# Interface substitutions in a minibinder against thiol-disulfide oxidoreductase DCC

The target is the thiol-disulfide oxidoreductase DCC from Verrucomicrobiota, or possibly one domain of it. Its site comprises a loop, neighbouring strands and flanking helices.

Target sequence: MRQDNRGVIYFDGVCGLCNRFVRFVLRRDRRHVFRYAPLQGASFHNLVEESGIPPRSDSLVVVWYTGEGREQIFVRGQAVLVILRQLPSYRWLAALLGILPLPWLDRLYDRVAAGRYRFFGKSEICRKPTEEEERYFLD

Starting minibinder, 75 residues: SLEYELLEVAARLARKIRAKHGRYPMSTEEFMNLFYQAGLTPEELVEFYGEQAEKDPALRADYAELKRLYEKIRQ

Here is the predicted structure of the unmutated complex.
């Protein structure tokens, strides 16, 4: 039997850029294949404890589930590519970015991430989803 | 190299932890790719698996080998 693919996006909940990106994805994920959890929350803590590898808590992390309990962990630039591939209007962008060597994609990600608080702000409290968004957030 | 040996031991630890929680096994290659992609350090691995080994005696032998290799790398 074919199994539906699903993903969980772990993002920096106090980061303005990250919250904007997550909302952008949520609004374009028409099949609702993604769920969202802050890196500061219990869901990410459980992921770290059960995955057997400590993903860094200061970067975008995507866990993609393909079939019978299989999971793949993507971080930084690859996480962005995995997300874009699932958005109908942005598959062309994912294809273009996927041509880049991984080190270049990660460099671009790192530049954006390094400036994220300066240009987009930081909150002391994770931003709460709206009532309509809440059902897609795990924490 | 010592780092490669350390990562092989770390991958075994990860597989044991994942098996304990019913998660799909992670190959050594997958572990190493994620380690380098995420920018992790051997120190972070020793700290994480030390906490895990305190909770689970089944990890103790592999953790001791991980720590031994880490100390050799630090010299």
């Amino acid at each position: 039997m074919r199994q539906d693919n699903r993903g969980v996006i772990y993002f920096d909940g106090v980061c303005g850029l990250c919250n904007r990106f997550v909302r952008f994805v949520l609004r374009r994920d028409r099949r609702h294949v993604f769920r969202y959890a802050p890196l500061q929350g219990a869901s990410f803590h459980n992921l770290v404890e059960e995955s057997g590898i400590p993903p860094r808590s200061d970067s975008l992390v995507v866990v993609w589930y393909t079939g019978e309990g299989r999971e793949q962990i993507f971080v930084r630039g690859q996480a962005v590519l995995v997300i874009l591939r699932q958005l109908p209007s942005y598959r062309w962008l994912a294809a273009l970015l996927g041509i880049l060597p991984l080190p270049w994609l990660d460099r671009l990600y790192d530049r954006v991430a390094a400036g994220r608080y300066r240009f987009f702000g930081k909150s002391e409290i994770c931003r709460k989803p709206t009532e309509e968004e809440e059902r897609y957030f795990l924490d | 190299s010592l780092e490669y040996e350390l990562l092989e031991v770390a991958a075994r630890l990860a597989r044991k932890i994942r098996a304990k929680h019913g998660r799909y096994p992670m190959s050594t290659e997958e572990f190493m790719n994620l380690f380098y992609q995420a920018g992790l350090t051997p120190e972070e691995l020793v700290e994480f698996y030390g906490e895990q080994a305190e909770k689970d005696p089944a990890l103790r032998a592999d953790y001791a080998e991980l720590k031994r290799l880490y100390e050799k790398i630090r010299q």

Initially, three binder helices meet the target loop G52–R56, near target strand residues I73 and V75 and the acidic E49, E50 and E71. All structures and binding effects described here are computed predictions rather than measurements. Each variant is built on the running best and compared with it.

## Y24P+L34N+Q37D

Y24P+L34N+Q37D is predicted to be damaging. Binder Y24 no longer rests on target R70, N34 only grazes the isoleucines that leucine covered, and D37 loses hydrogen bonds to target R76 and Q78. Polar groups probably suit this largely nonpolar patch poorly, although no substitution is isolated.

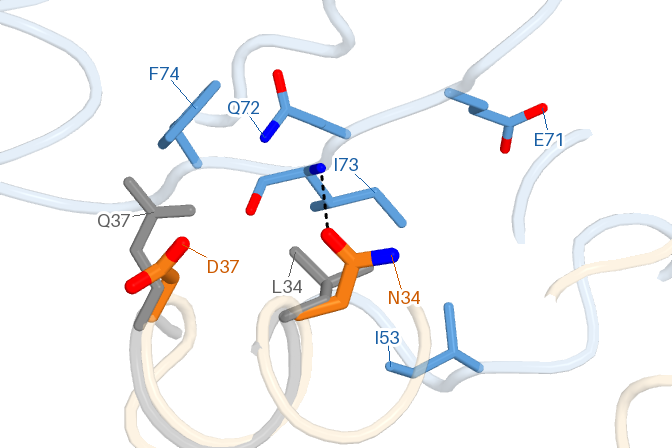
Q37D and L34N near target I53 and I73, with the old binder laid onto the new pose; old side chains are gray, new ones orange and target residues blue. Here and below, any dashes link polar atoms that lie close in one sampled model; only those that persist from model to model count as bonds in the text.

## I17F+A38R

The prediction for I17F+A38R is severely damaging, and the variant cannot be placed reliably. Phenylalanine may be too bulky where binder I17 meets target G52, or the new arginine may be repelled by target R56 and R76.

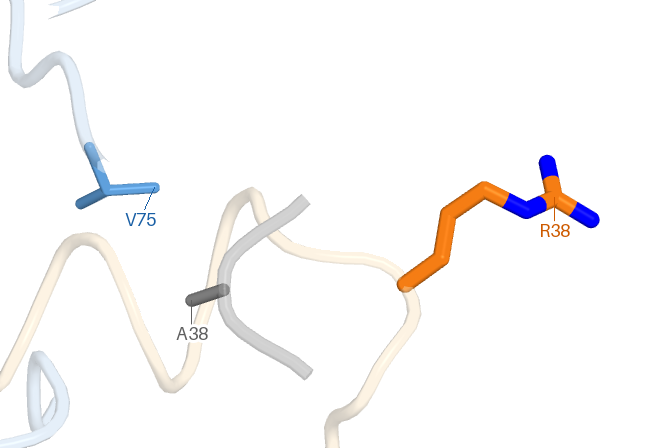
A38R near target V75, with the variant laid onto the earlier design's pose.

## A14N+L34V

Together, A14N+L34V is predicted to be damaging. Binder N14 replaces packing with hydrogen bonds to the backbone of target S51 and G52, while V34 keeps target I53 but loses I73 and V75. The new bonds may not repay the cost of burying an amide and thinning the packing.

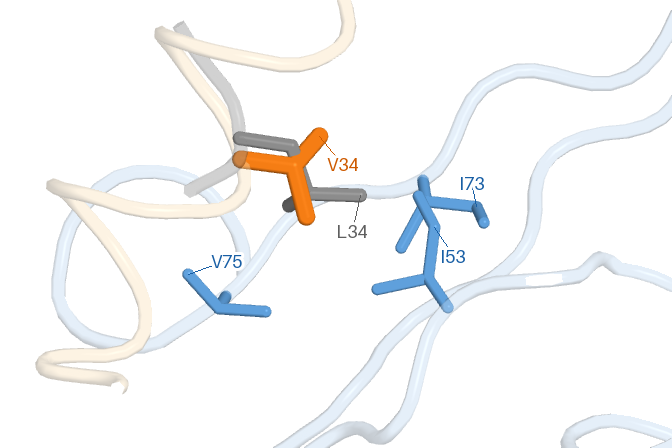
L34V beside target I53, I73 and V75.

## R23K+L34K

A damaging effect is predicted for R23K+L34K. Despite keeping its charge, binder K23 forms neither of arginine's salt bridges to target E50 and E71, suggesting that the forked guanidinium matters. Binder K34 also loses target I73 and V75, so either substitution could be responsible.

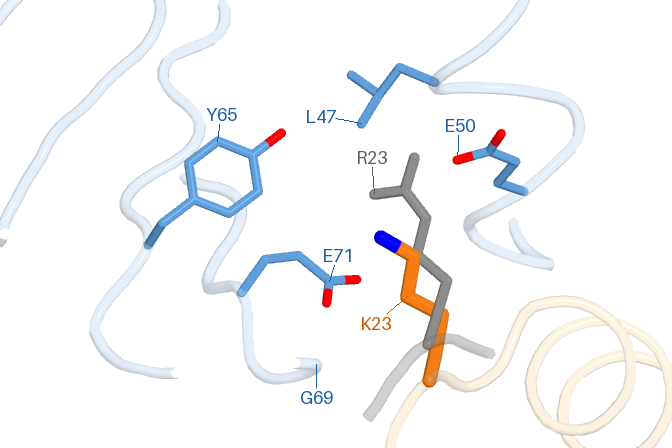
R23K near target E50, Y65 and E71.

## F48L

F48L alone is predicted to be damaging. The binder's ring spans target V48, G52, I53 and P54, whereas leucine reaches only P54 and P55. A broad, flat side chain appears to cover this loop better.

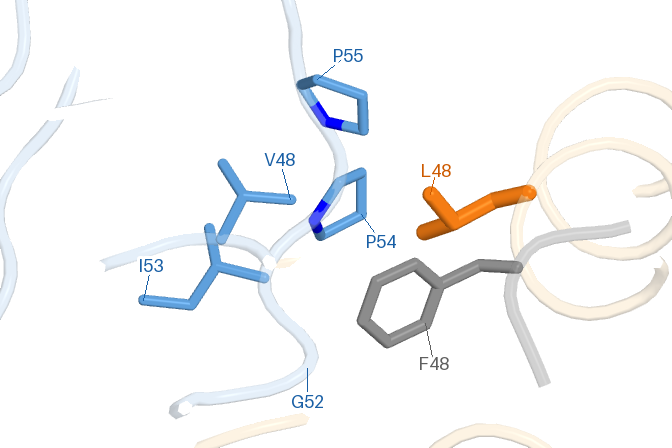
F48L against target V48 and G52–P55.

## R18Y+A38Y+E44Y

The variant R18Y+A38Y+E44Y is predicted to be damaging. Binder Y38 gains extensive packing across the target loop and strand, but the other tyrosines remove salt bridges to target E71 and R56. Binder Q37 also loses its backbone hydrogen bond to target R76. The added packing apparently fails to compensate.

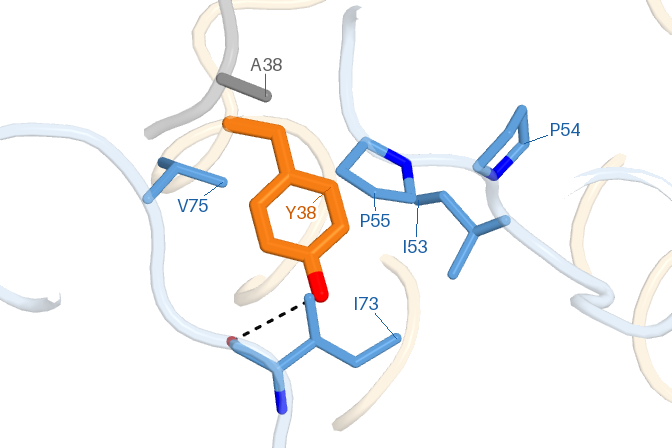
A38Y among target I53, P54, P55, I73 and V75.

## R18K+Y24F+L45E

R18K+Y24F+L45E is predicted to be strongly damaging, with no dependable model of the complex. The original residues touch target S51 and E71, R70, and P54, respectively. A carboxylate against that proline could be costly, but the cause remains unresolved.

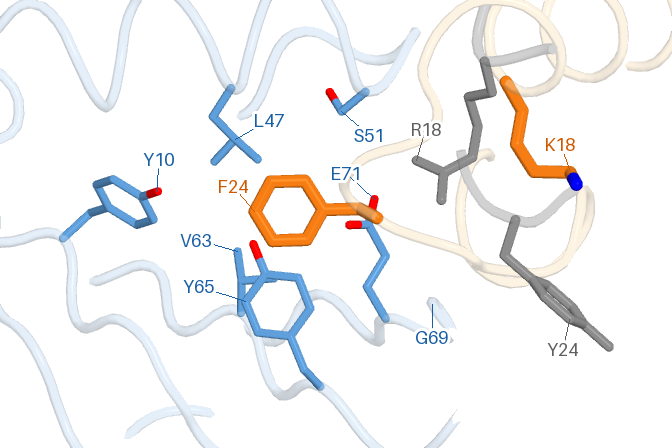
Y24F and R18K near target S51, Y65 and E71, with the variant laid onto the earlier design's pose.

## Q52R

Q52R is predicted to be advantageous and replaces the starting design as the running best. In binder helix 3, a hydrogen bond to target E49 becomes a salt bridge. Charge complementarity is the likely benefit, although contacts also shift elsewhere.

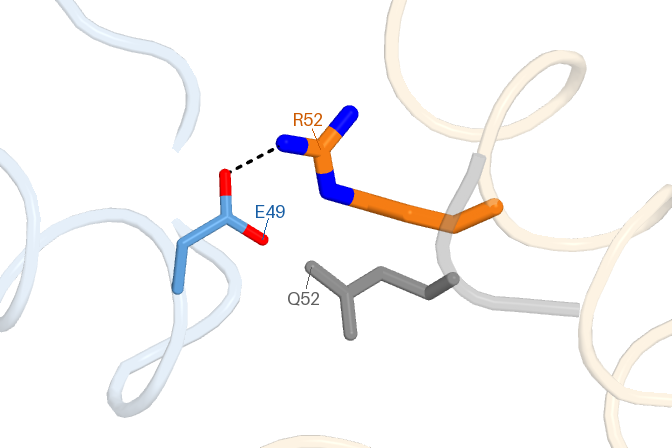
Q52R beside target E49.

## L40Y

On its own, L40Y is predicted to be damaging. This binder loop residue keeps target P54 and R56, adding contact with I53 and a hydrogen bond to the P54 backbone. Binder Y49 loses target P54, but the contacts do not clearly explain the result.

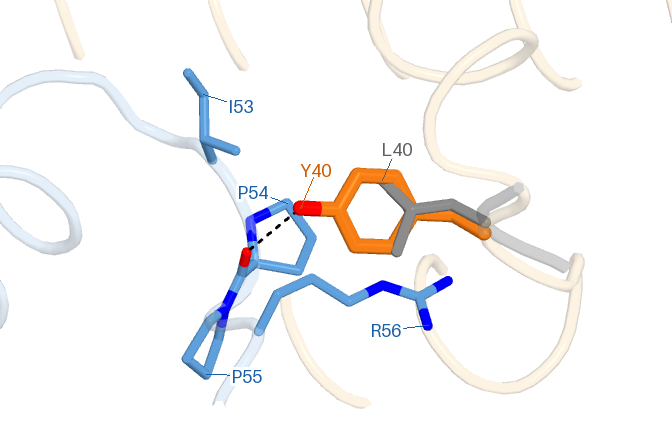
L40Y beside target I53–R56.

## A14L+R52A

For A14L+R52A, the predicted effect is damaging. Binder L14 gains packing against target G52 and I53, while A52 gives up the salt bridge to target E49. Losing that pair is a plausible cause given Q52R, though leucine may contribute.

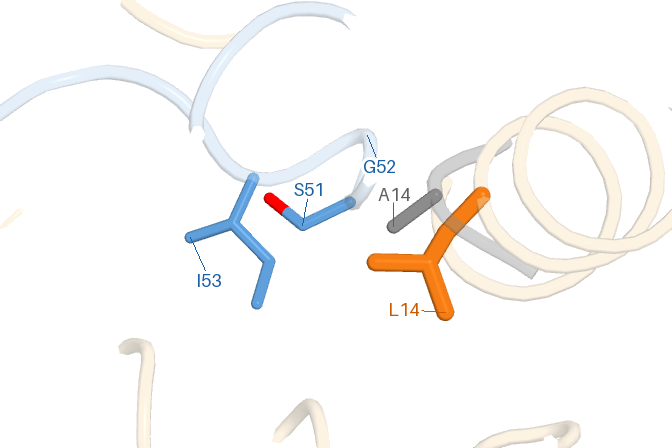
A14L near target S51, G52 and I53.

## Q37S

Q37S is predicted to be tolerated, with essentially no change, and is not carried forward here. Serine loses contact with target L102 but preserves the backbone hydrogen bond to target R76, suggesting that a long side chain is dispensable.

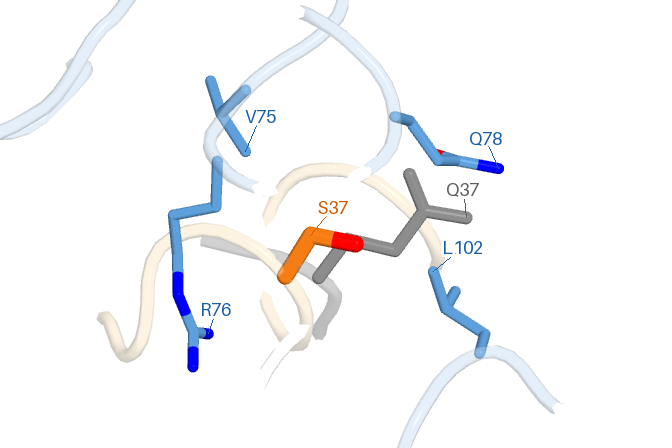
Q37S near target V75, R76, Q78 and L102.

## L34V+E44Q

L34V+E44Q is predicted to be neutral, leaving the running best unchanged. Binder V34 retains target I53 and I73 but not V75, and Q44 loses the salt bridge to target R56. Neither lost contact seems essential here, perhaps because binder M26 gains packing against target I53.

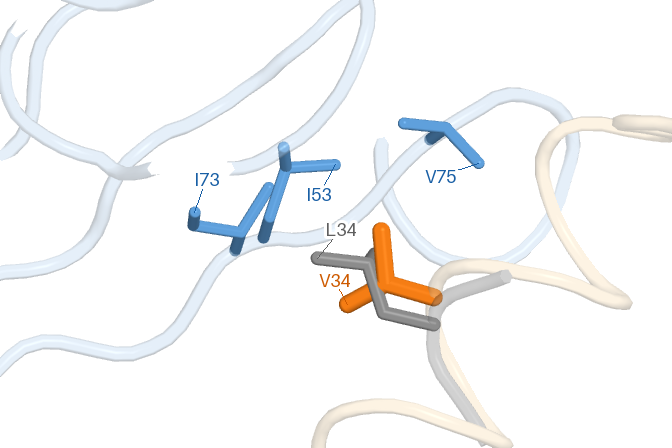
L34V with target I53, I73 and V75.

## E44K+F48L

The pair E44K+F48L is predicted to be damaging. Binder L48 touches only target P54, echoing its earlier loss of coverage. Binder K44 cannot pair with target R56, which also loses contacts with binder G39 and L40. Whether charge reversal adds to the harm is unclear.

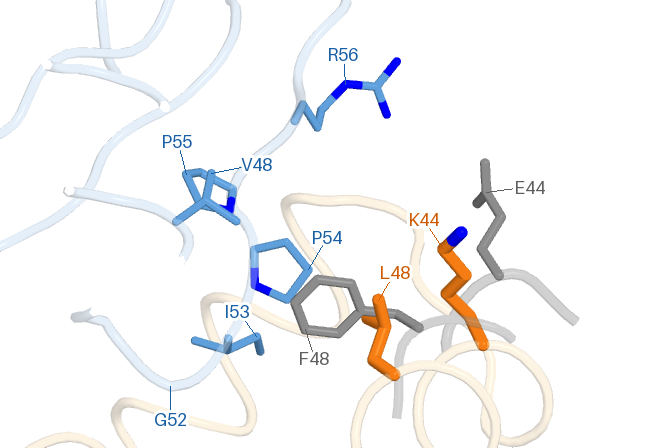
F48L and E44K near target V48 and G52–R56.

## Y24E+F48M

Y24E+F48M is predicted to be severely damaging. Binder E24 gains a salt bridge to target R70, but M48 covers only target I53 and P54, and binder L40 loses its loop contacts. This fits a preference for the ring at position 48, without excluding a cost from Y24E.

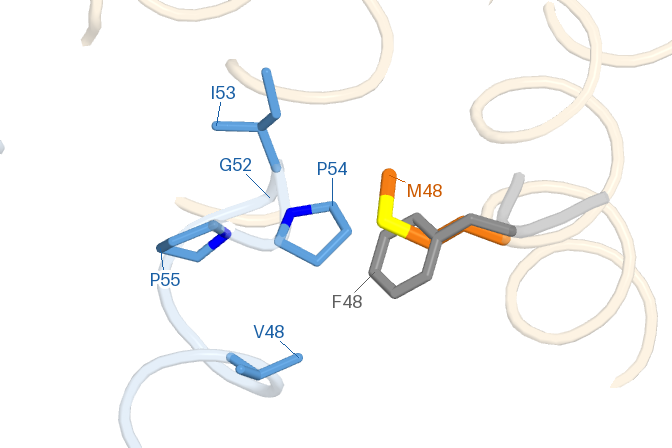
F48M against target V48 and G52–P55.

## A14P+Q37S+L40Y

A14P+Q37S+L40Y is predicted to be advantageous, and all three substitutions are carried forward. In helix 1, binder P14 settles against target G52, which alanine only brushed. Binder S37 and Y40 hydrogen-bond to target R76 and P54, as they do singly. Since Q37S alone is neutral and L40Y damaging, the gain may come from proline or from the combination.

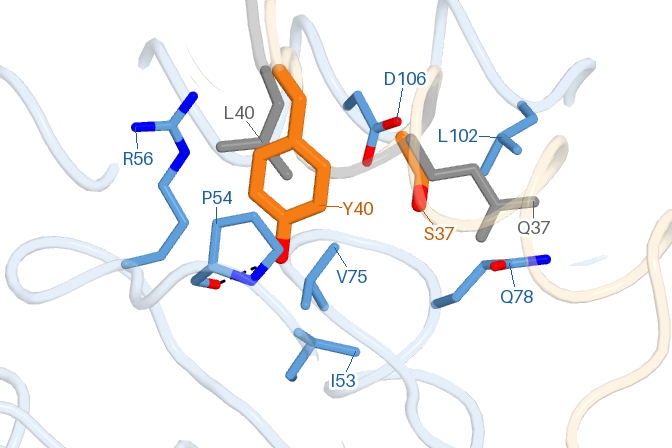
Q37S and L40Y near target P54, R56, Q78 and D106.

## R18A+A38E

An advantageous effect is predicted for R18A+A38E, which becomes the running best. Binder A18 gives up a hydrogen bond to target S51 and a salt bridge to E71. In helix 2, binder E38 keeps the backbone bond to target R56, lies against R56 and V75, and hydrogen-bonds to S59. Glutamate plausibly suits this basic neighbourhood, but its contribution is not isolated.

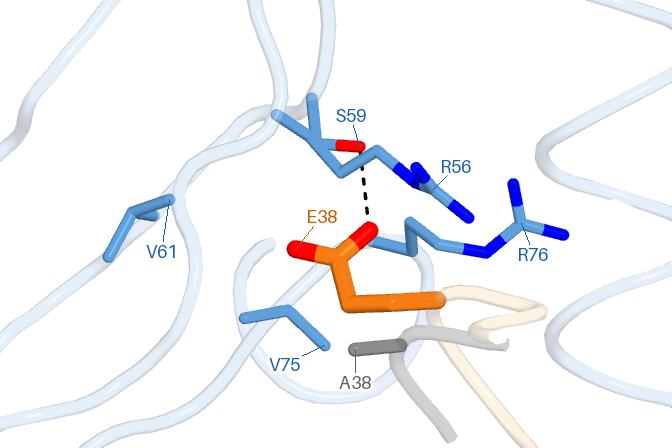
A38E among target R56, S59, V61, V75 and R76.

## N33Q

N33Q is predicted to be tolerated without clear benefit, so the running best stands. Both amides rest against target L102 from binder helix 2, and the extra methylene adds no new partner.

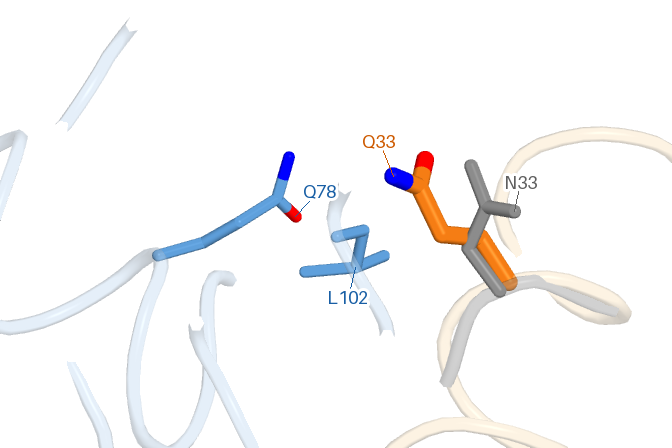
N33Q near target Q78 and L102.

## N33Q+G39K

N33Q+G39K is predicted to be advantageous, and both substitutions are kept. Binder Q33 still touches target L102. In the binder loop, K39 retains the backbone hydrogen bond to target R56 and adds a salt bridge to D110, apparently outweighing repulsion from target R76. Because N33Q alone is neutral, lysine probably supplies the gain.

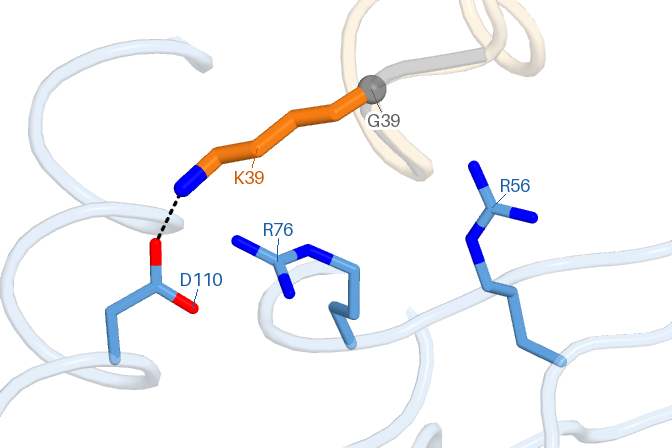
G39K near target R56, R76 and D110.

## Final design: A14P+R18A+N33Q+Q37S+A38E+G39K+L40Y+Q52R

This last variant is the overall best. It is predicted to be far better than the starting design, and its interface is modelled with confidence.

Final sequence: SLEYELLEVAARLPRKIAAKHGRYPMSTEEFMQLFYSEKYTPEELVEFYGERAEKDPALRADYAELKRLYEKIRQ

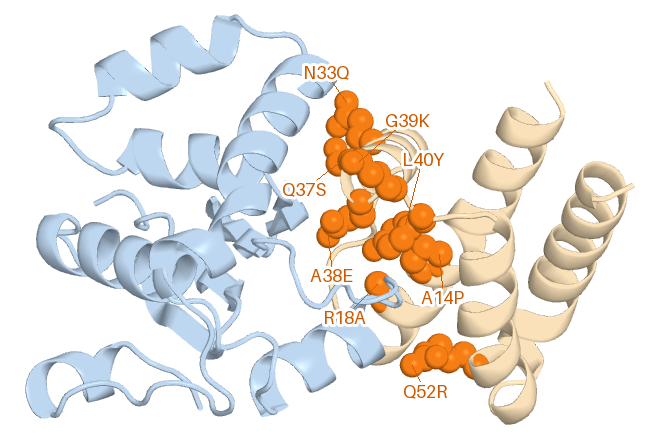
The final complex, with the target pale blue, the binder pale orange and side chains that differ from the start as orange spheres.

## What the target wants from a binder

The predictions favor nonpolar coverage of the target loop and adjacent strand. Binder F48 provides a broad ring over target V48 and G52–P55, while binder L34 covers target I53 and V75, with valine tolerated in one combination. Binder P14 and Y40 also fit the loop, although their benefit appears only together and alongside S37.

Around this core, the predictions favor complementary charges: binder R52 for target E49, binder K39 for target D110, and probably binder R23 for target E50 and E71. Binder E38, introduced with A18, suits the region around target R56 and S59, and binder positions 37–39 supply backbone hydrogen bonds to target R76 and R56.

The predictions disfavor aliphatic replacements at binder position 48. Less certainly, because they occur only in combinations, they also disfavor polar residues at 34 and arginine or tyrosine at 38. Extra contacts alone do not ensure better predicted binding, and a substitution that is damaging singly can belong to an advantageous combination.